The binder covers a mostly helical face of a response regulatory domain-containing protein from Lactuca, along with the neighbouring loops and a little of one strand. It is a minibinder of 63 residues. Every structure and binding outcome here comes from computation, and nothing has been measured.

Target sequence: MTRLRAVVVDDQRGQLMYASRMLRTSSFEVIAAVESGEAALDFLGLTGENDVKVDVDLILTDHDMTGISGYELLLELKKSELSNVPVVILSADANEERVKKCMDGGALMFLEKPLQAKDVANVYNAIVE

Starting binder: MMTLKERLFELAREFYIKKSGEEEGGKAAEEHIRIMSDMEDPDVLLYAVNIMESKIRNGVKPQ

Predicted complex (target, then binder):
């Protein structure tokens, strides 16, 4: 009965909270909902030298953000000690080139907004099997 | 006069039924409604309404 621990990243507050609500089920706990890729890196202990150990099972991030993009966040995570944490990208538009770029960068999945309950189930299953 | 939440639930039913048919779409819509039933944040409700209207307008692809 242990819920997976998720961080949600989106610079648009309404979208951030919507995705967080859809993700917040019996399968997931949202441990942080942050409004930038930089804030995500801060929460995860990947900026500065604060020894904050965060136990996280999923990073769900918007692609199109001011500052660092979801793709850039993905690449930073894959270079870090959190390289094994699944990253899922959300986008309002899923074109083939963007999907390929993110998947080649190591994303677990690329999903089109709005986040649906079936998407959450698919993400969960992809993580736990 | 319809609230944002009432509008959202109307759109969710239309979206999911167009996507998956009456039976499976109806189930998906009810699940969405259950998840969002106590949502009161207008930024969340407005986003959800806008994205569902956009997807419906641009054509929902059947499953």
């Amino acid at each position: 009965m242990t819920r997976l621990r998720a961080v949600v990243v989106d610079d648009q507050r309404g979208q951030l909270m919507y995705a967080s609500r859809m993700l917040r089920t019996s399968s997931f706990e949202v441990i942080a909902a942050v409004e930038s890729g930089e804030a995500a890196l801060d929460f995860l202990g990947l900026t500065g030298e604060n020894d904050v150990k965060v136990d996280v099972d999923l990073i769900l991030t918007d692609h199109d953000m001011t500052g660092i993009s979801g793709y850039e966040l993905l690449l930073e995570l894959k270079k870090s000690e959190l390289s094994n944490v699944p990253v899922v990208i959300l986008s309002a538009d899923a074109n083939e080139e963007r999907v390929k770029k993110c998947m080649d960068g190591g994303a677990l999945m690329f999903l089109e907004k709005p986040l649906q309950a079936k998407d959450v189930a698919n993400v969960y299953n992809a993580i736990v099997e | 006069m319809m609230t944002l939440k009432e509008r959202l639930f109307e759109l969710a039913r239309e979206f999911y039924i167009k996507k998956s048919g009456e039976e499976e779409g109806g189930k998906a819509a009810e699940e969405h409604i259950r998840i969002m039933s106590d949502m009161e944040d207008p930024d969340v409700l407005l986003y959800a309404v806008n994205i569902m209207e956009s997807k419906i307008r641009n054509g929902v692809k059947p499953q």

At the outset, the binder's second and third helices surround the target's Tyr18, acidic binder residues pair with the target's Arg13 and Arg21, and the third helix reaches on to the target's Pro114. Each mutant is built on, and compared with, the best design so far, called the incumbent. All edits are in the binder.

With p.Ile51Leu introduced, the predicted affinity for the target falls sharply. Ile51, in the third helix, rests on the target's Pro114. Leucine keeps that contact and adds the target's Lys113, while the binder's Phe15 also settles on Pro114. The contacts do not explain the loss, and the starting design remains the incumbent.

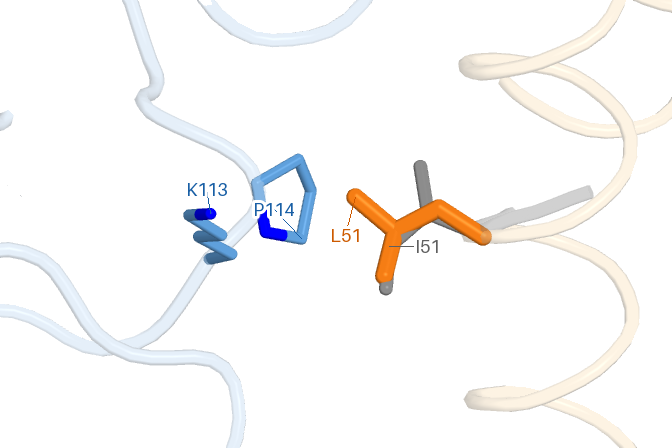
The p.Ile51Leu edit beside the target's Lys113 and Pro114, with the old side chain gray, the new one orange and target residues blue. Dashes in these pictures mark polar contacts in a single prediction; the discussion ignores those that don't recur across predictions.

From what the model says, combining p.His32Arg, p.Tyr47Phe and p.Ile51Val likely diminishes binding greatly. In the incumbent, His32 of the second helix hydrogen-bonds to the target's Tyr18 and touches its Met22, Tyr47 of the third helix covers the target's Gly14, Gln15 and Tyr18, and Ile51 meets Pro114. The mutant cannot be placed reliably on the target, so all three edits are dropped with none singled out.

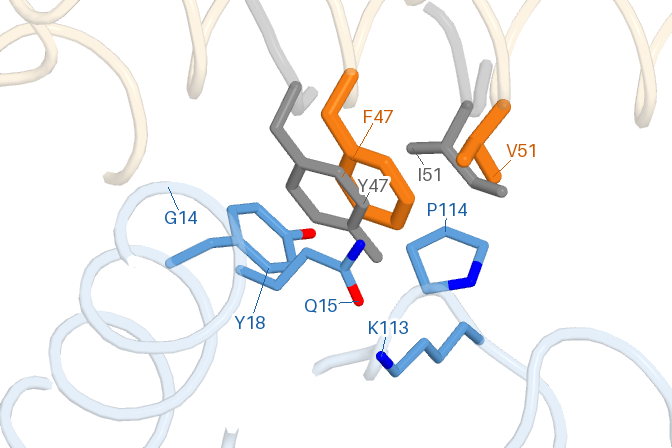
The p.Tyr47Phe and p.Ile51Val edits with the target's Gly14, Gln15, Tyr18, Lys113 and Pro114.

Next, p.Met39Glu: a worse binder, by prediction. Met39, in the loop between the second and third helices, lies against the target's Arg21. Glutamate preserves this contact and adds a salt bridge, yet the edit is not kept. The binder's Asp38 already pairs with that arginine, so a second charge may not repay the cost of shedding its water here.

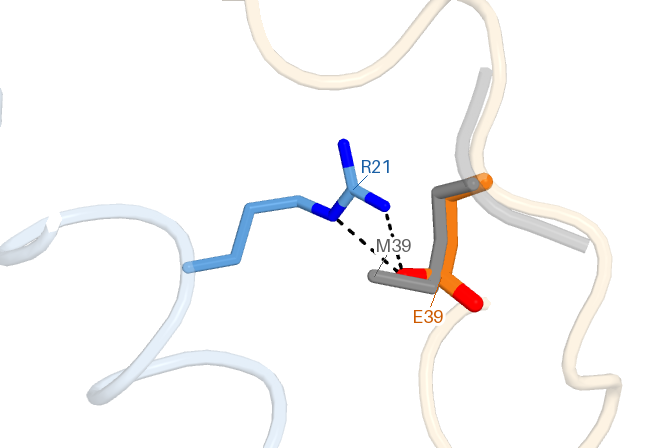
The p.Met39Glu edit beside the target's Arg21.

The edit p.Ala48Leu seems to diminish predicted affinity severely. Ala48, in the third helix, sits against the target's Tyr18, and with leucine there the model finds no dependable binding arrangement. The larger side chain may not fit among its present neighbours. The incumbent stands.

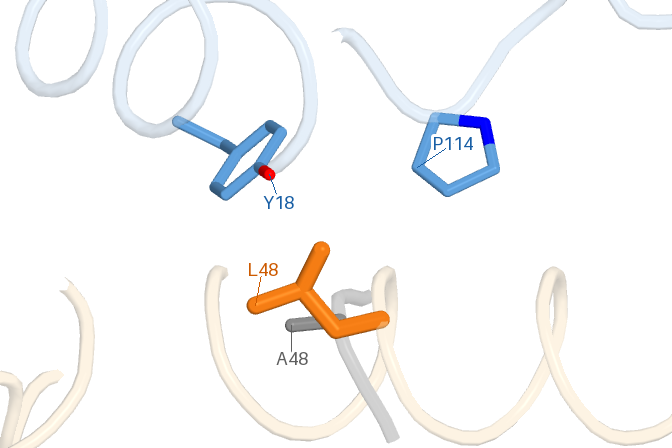
The p.Ala48Leu edit with the target's Tyr18 and Pro114.

With p.Phe15Tyr introduced, the computed affinity holds about steady. Phe15, in the first helix, only grazes the target's Gln116, and tyrosine grazes both Gln116 and Pro114. An extra hydroxyl at the rim of the interface apparently matters little, and the incumbent is unchanged.

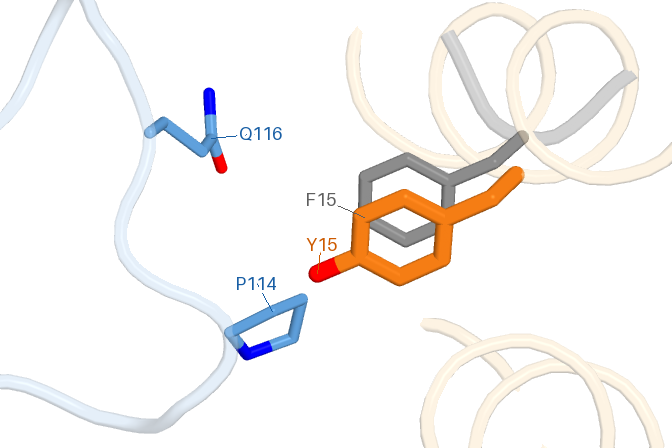
The p.Phe15Tyr edit near the target's Pro114 and Gln116.

According to the model, p.Phe15Tyr, p.His32Phe and p.Met39Glu together likely enhance binding. Tyr15 brushes the target's Pro114, and Glu39 again forms a salt bridge with its Arg21. Phe32 gives up histidine's hydrogen bond and its contact with the target's Met22, and simply leans on Tyr18, where a nonpolar ring may be easier to bury. Since the other two edits did not help separately, Phe32 is a tempting explanation, but it is never tested alone. This mutant becomes the incumbent, carrying all three edits.

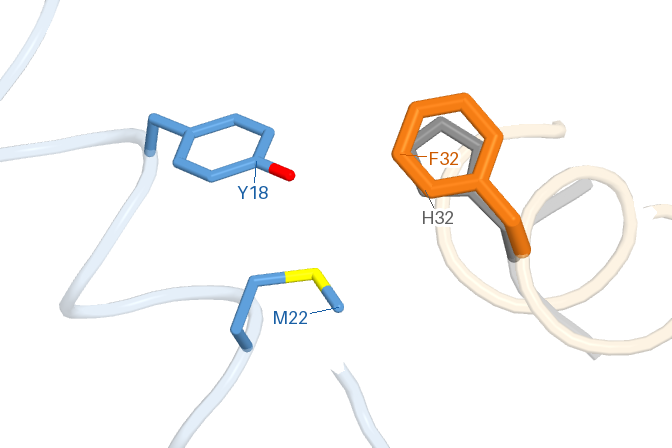
The p.His32Phe edit with the target's Tyr18 and Met22.

The set p.Glu31Phe, p.Glu39Gln and p.Gln63Tyr: a much worse binder in the prediction. Before the edits, Glu31 in the second helix touches the target's Ala117, Glu39 pairs with its Arg21, and the terminal Gln63 hydrogen-bonds to its Lys118. The mutant loses two negative charges and gains two bulky rings, but with no trustworthy complex to inspect, the cause stays open. It is discarded.

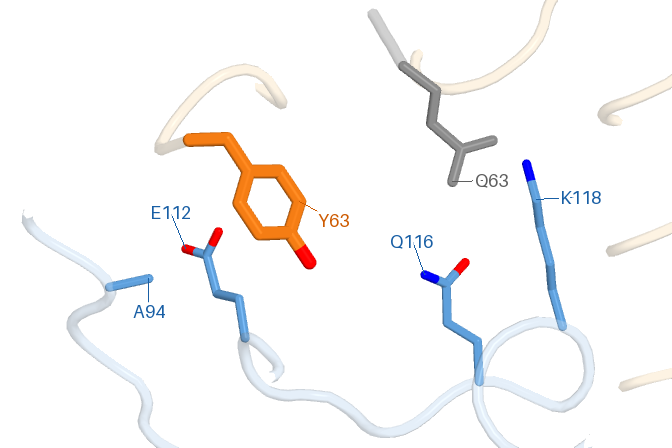
The p.Gln63Tyr edit, laid onto the earlier design's pose, with the target's Ala94, Glu112, Gln116 and Lys118.

Applied to the current incumbent, p.Ile51Leu seems to diminish modelled affinity steeply. Isoleucine and leucine both contact the target's Lys113 and Pro114. They are the same size but branch at different carbons, so losses in two backgrounds suggest that this spot is sensitive to shape. Ile51 stays.

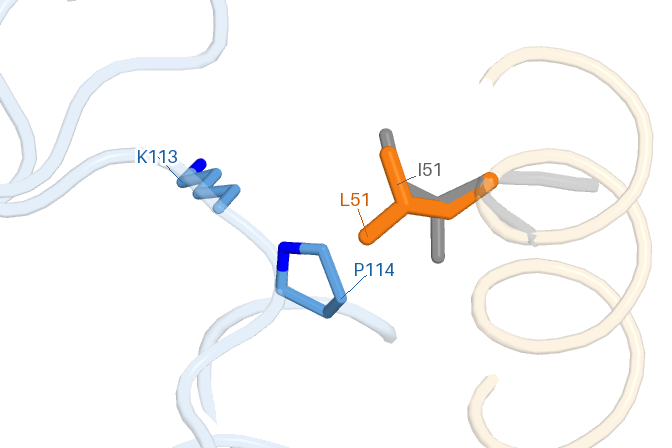
The p.Ile51Leu edit against the target's Lys113 and Pro114.

With p.Pro42Lys introduced, the predicted affinity rises. Position 42 lies at the start of the third helix, and neither residue makes lasting contact with the target, so the interface offers no direct explanation. Lysine might relax the local backbone or offset the binder's nearby cluster of acids. This mutant is the new incumbent.

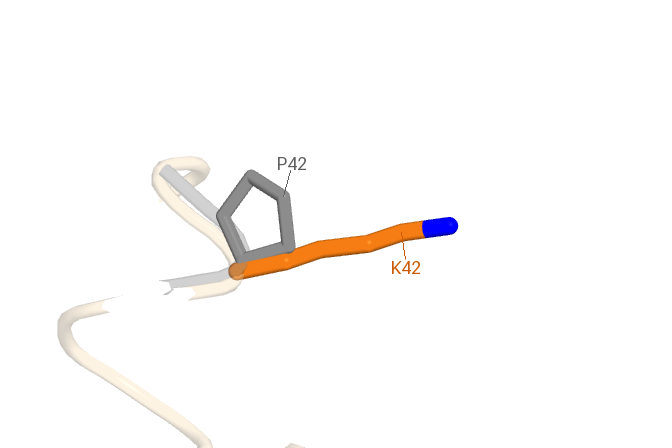
The p.Pro42Lys edit, with no target residue close enough to be drawn.

The model indicates that p.Asp38Glu, p.Glu39Ser and p.Lys61Glu together likely diminish binding by a wide margin. Glu38 retains the salt bridge to the target's Arg21, but Ser39 loses its own and hardly reaches that residue. Near the binder's end, Glu61 loses lysine's faint contact with the target's Glu112 and could repel it. The binder's Phe32 and Met36 gain contacts with the target's Met22 and Tyr18 respectively. Poorer charge pairing is a plausible cause, though the edits cannot be separated, and none is kept.

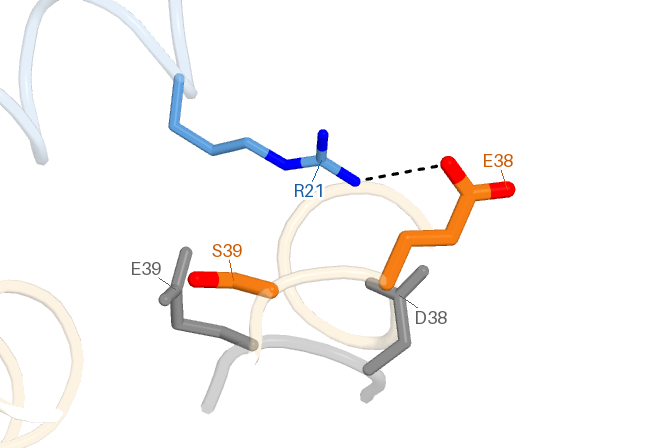
The p.Asp38Glu and p.Glu39Ser edits beside the target's Arg21.

Now p.Ala48Leu on this incumbent: a better binder, as modelled. Leucine contacts the target's Tyr18 as alanine does, but offers more nonpolar surface. The binder's Met36 also closes on Tyr18, and its Lys55 gains a hydrogen bond to the backbone of the target's Lys113. Two contacts lapse, binder Lys19 with target Gln116 and binder Ile35 with target Thr25. The same edit fared badly in the starting design, so its value depends on its surroundings. Phe32, which shares Tyr18 with it, may have changed the fit, although three other residues also differ. Leu48 joins the incumbent.

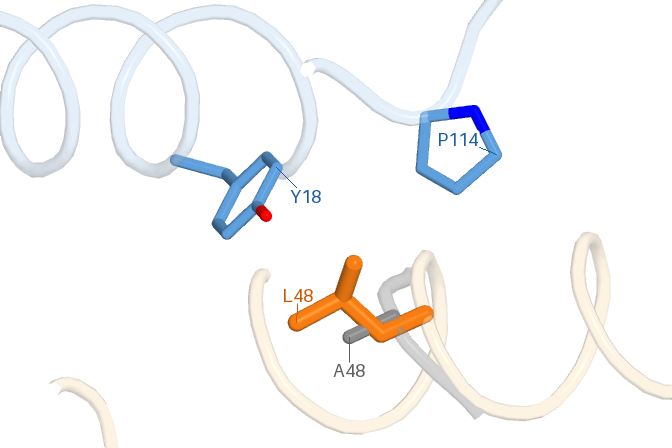
The p.Ala48Leu edit beside the target's Tyr18 and Pro114.

The edit p.Tyr47Ile seems to diminish computed affinity heavily. Isoleucine still covers the target's Gly14 and Gln15 but no longer reaches Tyr18, and the binder's Ile51 loses the target's Lys113. A short, branched side chain probably cannot span this patch as the tyrosine does. Tyr47 is retained.

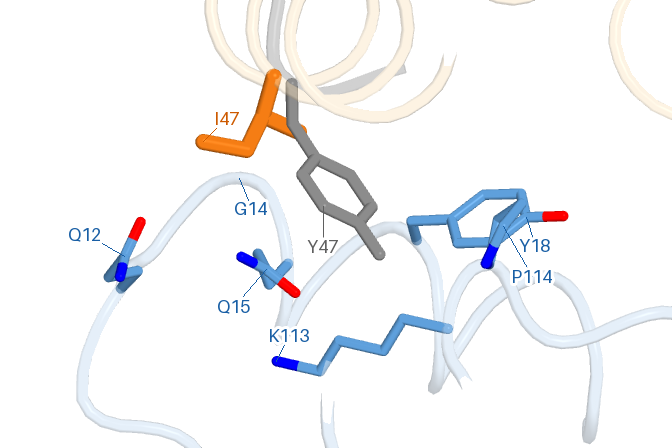
The p.Tyr47Ile edit with the target's Gln12, Gly14, Gln15, Tyr18, Lys113 and Pro114.

With p.Leu48Phe introduced, the predicted affinity drops a long way. The ring touches the target's Gly14 and Gln15 as well as Tyr18, and the binder shifts. Its Ile35 gains contacts with the target's Tyr18 and Arg21, and its Glu31 trades packing on the target's Ala117 for a hydrogen bond to that residue's backbone. However, binder Tyr15 leaves target Pro114, and binder Met36 leaves target Arg21. Phenylalanine appears to overfill the space, so Leu48 stays.

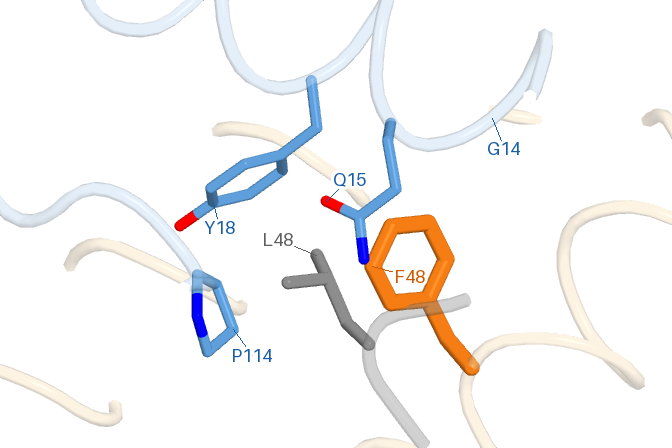
The p.Leu48Phe edit with the target's Gly14, Gln15, Tyr18 and Pro114.

Going by the model, p.Ala28Glu, p.Glu39Asp and p.Tyr47His together likely diminish binding substantially. In the second helix, Ala28 scarcely meets the target's Gln116, whereas Glu28 hydrogen-bonds to it and forms a salt bridge with the target's Lys118. The binder's Lys19, however, now lies near that like-charged lysine. Asp39 keeps the bridge to the target's Arg21, while His47 holds the target's Gly14 and Gln15 but misses Tyr18. That loss echoes isoleucine at the same position, without proving histidine responsible. The incumbent stands.

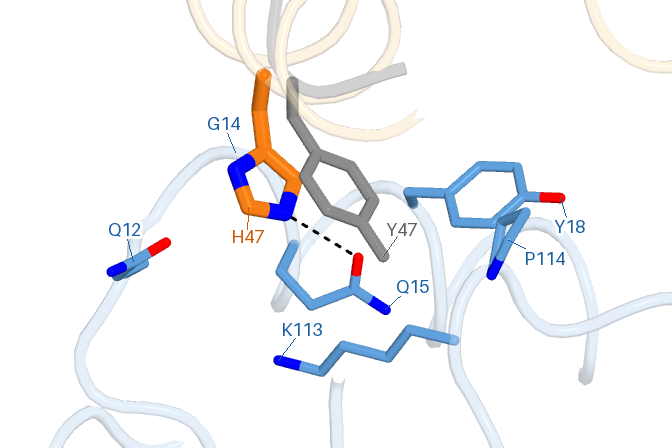
The p.Tyr47His edit with the target's Gln12, Gly14, Gln15, Tyr18, Lys113 and Pro114.

Then p.Met36Phe: a far worse binder, the model predicts. Both side chains at this second-helix position contact the target's Tyr18 and Arg21, but with phenylalanine the binder moves. Its Tyr15, Tyr16 and Glu31 pull away from the target's Pro114, Gln116 and Ala117 respectively. A rigid ring probably cannot mould itself to the gap as methionine can, and Met36 is kept.

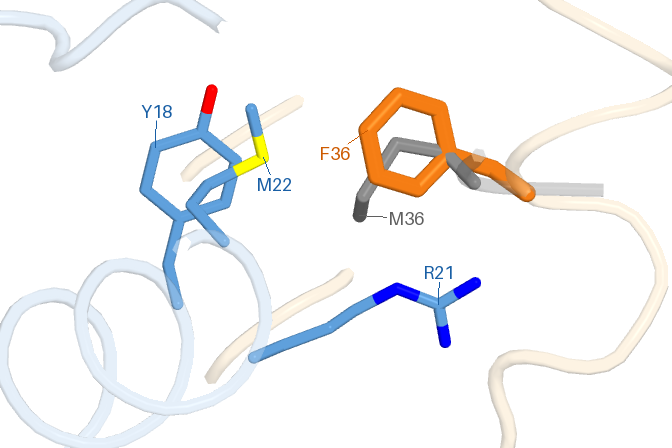
The p.Met36Phe edit with the target's Tyr18, Arg21 and Met22.

The edit p.Tyr47Gln seems to diminish predicted affinity drastically. It replaces the ring that covers the target's Gly14, Gln15 and Tyr18 with a flexible polar chain, and no convincing complex emerges. Losing that broad surface is the likely reason, and the incumbent is unchanged.

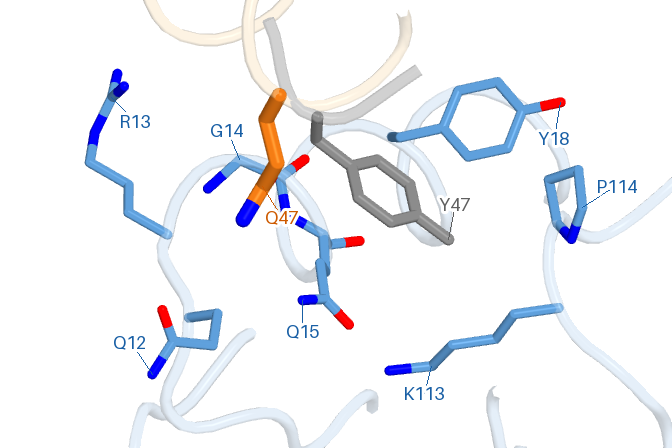
The p.Tyr47Gln edit, laid onto the earlier design's pose, with the target's Gln12, Arg13, Gly14, Gln15, Tyr18, Lys113 and Pro114.

The best design overall carries p.Phe15Tyr, p.His32Phe, p.Met39Glu, p.Pro42Lys and p.Ala48Leu. It is predicted to bind far better than the starting design, with a confidently modelled interface.

Final binder: MMTLKERLFELAREYYIKKSGEEEGGKAAEEFIRIMSDEEDKDVLLYLVNIMESKIRNGVKPQ

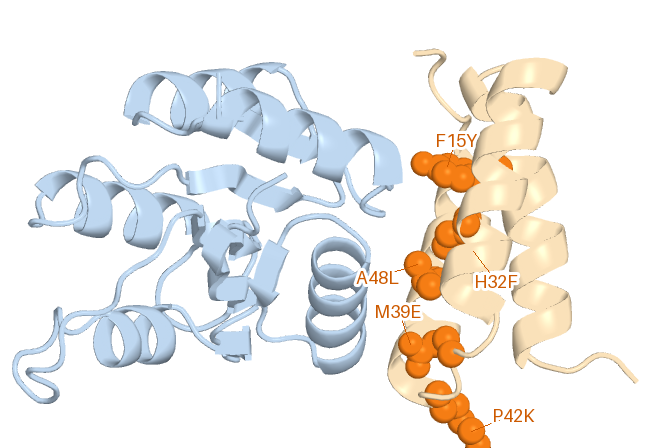
The whole final complex, with the target pale blue, the binder pale orange and side chains that differ from the start as orange spheres.

For this target, the predictions favor a snug, largely nonpolar collar around its Tyr18, formed by the binder's Phe32, Met36, Val44, Tyr47 and Leu48. Position 36 does better with flexible methionine than with phenylalanine. Position 47 favors tyrosine, which spans the target's Gly14, Gln15 and Tyr18. Position 48 benefits from leucine only in the later background, and position 51 prefers isoleucine against the target's Lys113 and Pro114.

Around this core, the best design pairs its Asp38 and Glu39 with the target's Arg21, its Asp41 and Asp43 with Arg13, and its Lys55 with Glu112 and the nearby backbone, although Asp41, Asp43 and Lys55 were never varied. Lysine is favored over proline at binder position 42, despite making no lasting contact. The predictions argue against phenylalanine at 36 or 48, smaller side chains at 47 and leucine at 51, and against assuming that one more contact or salt bridge makes a better binder.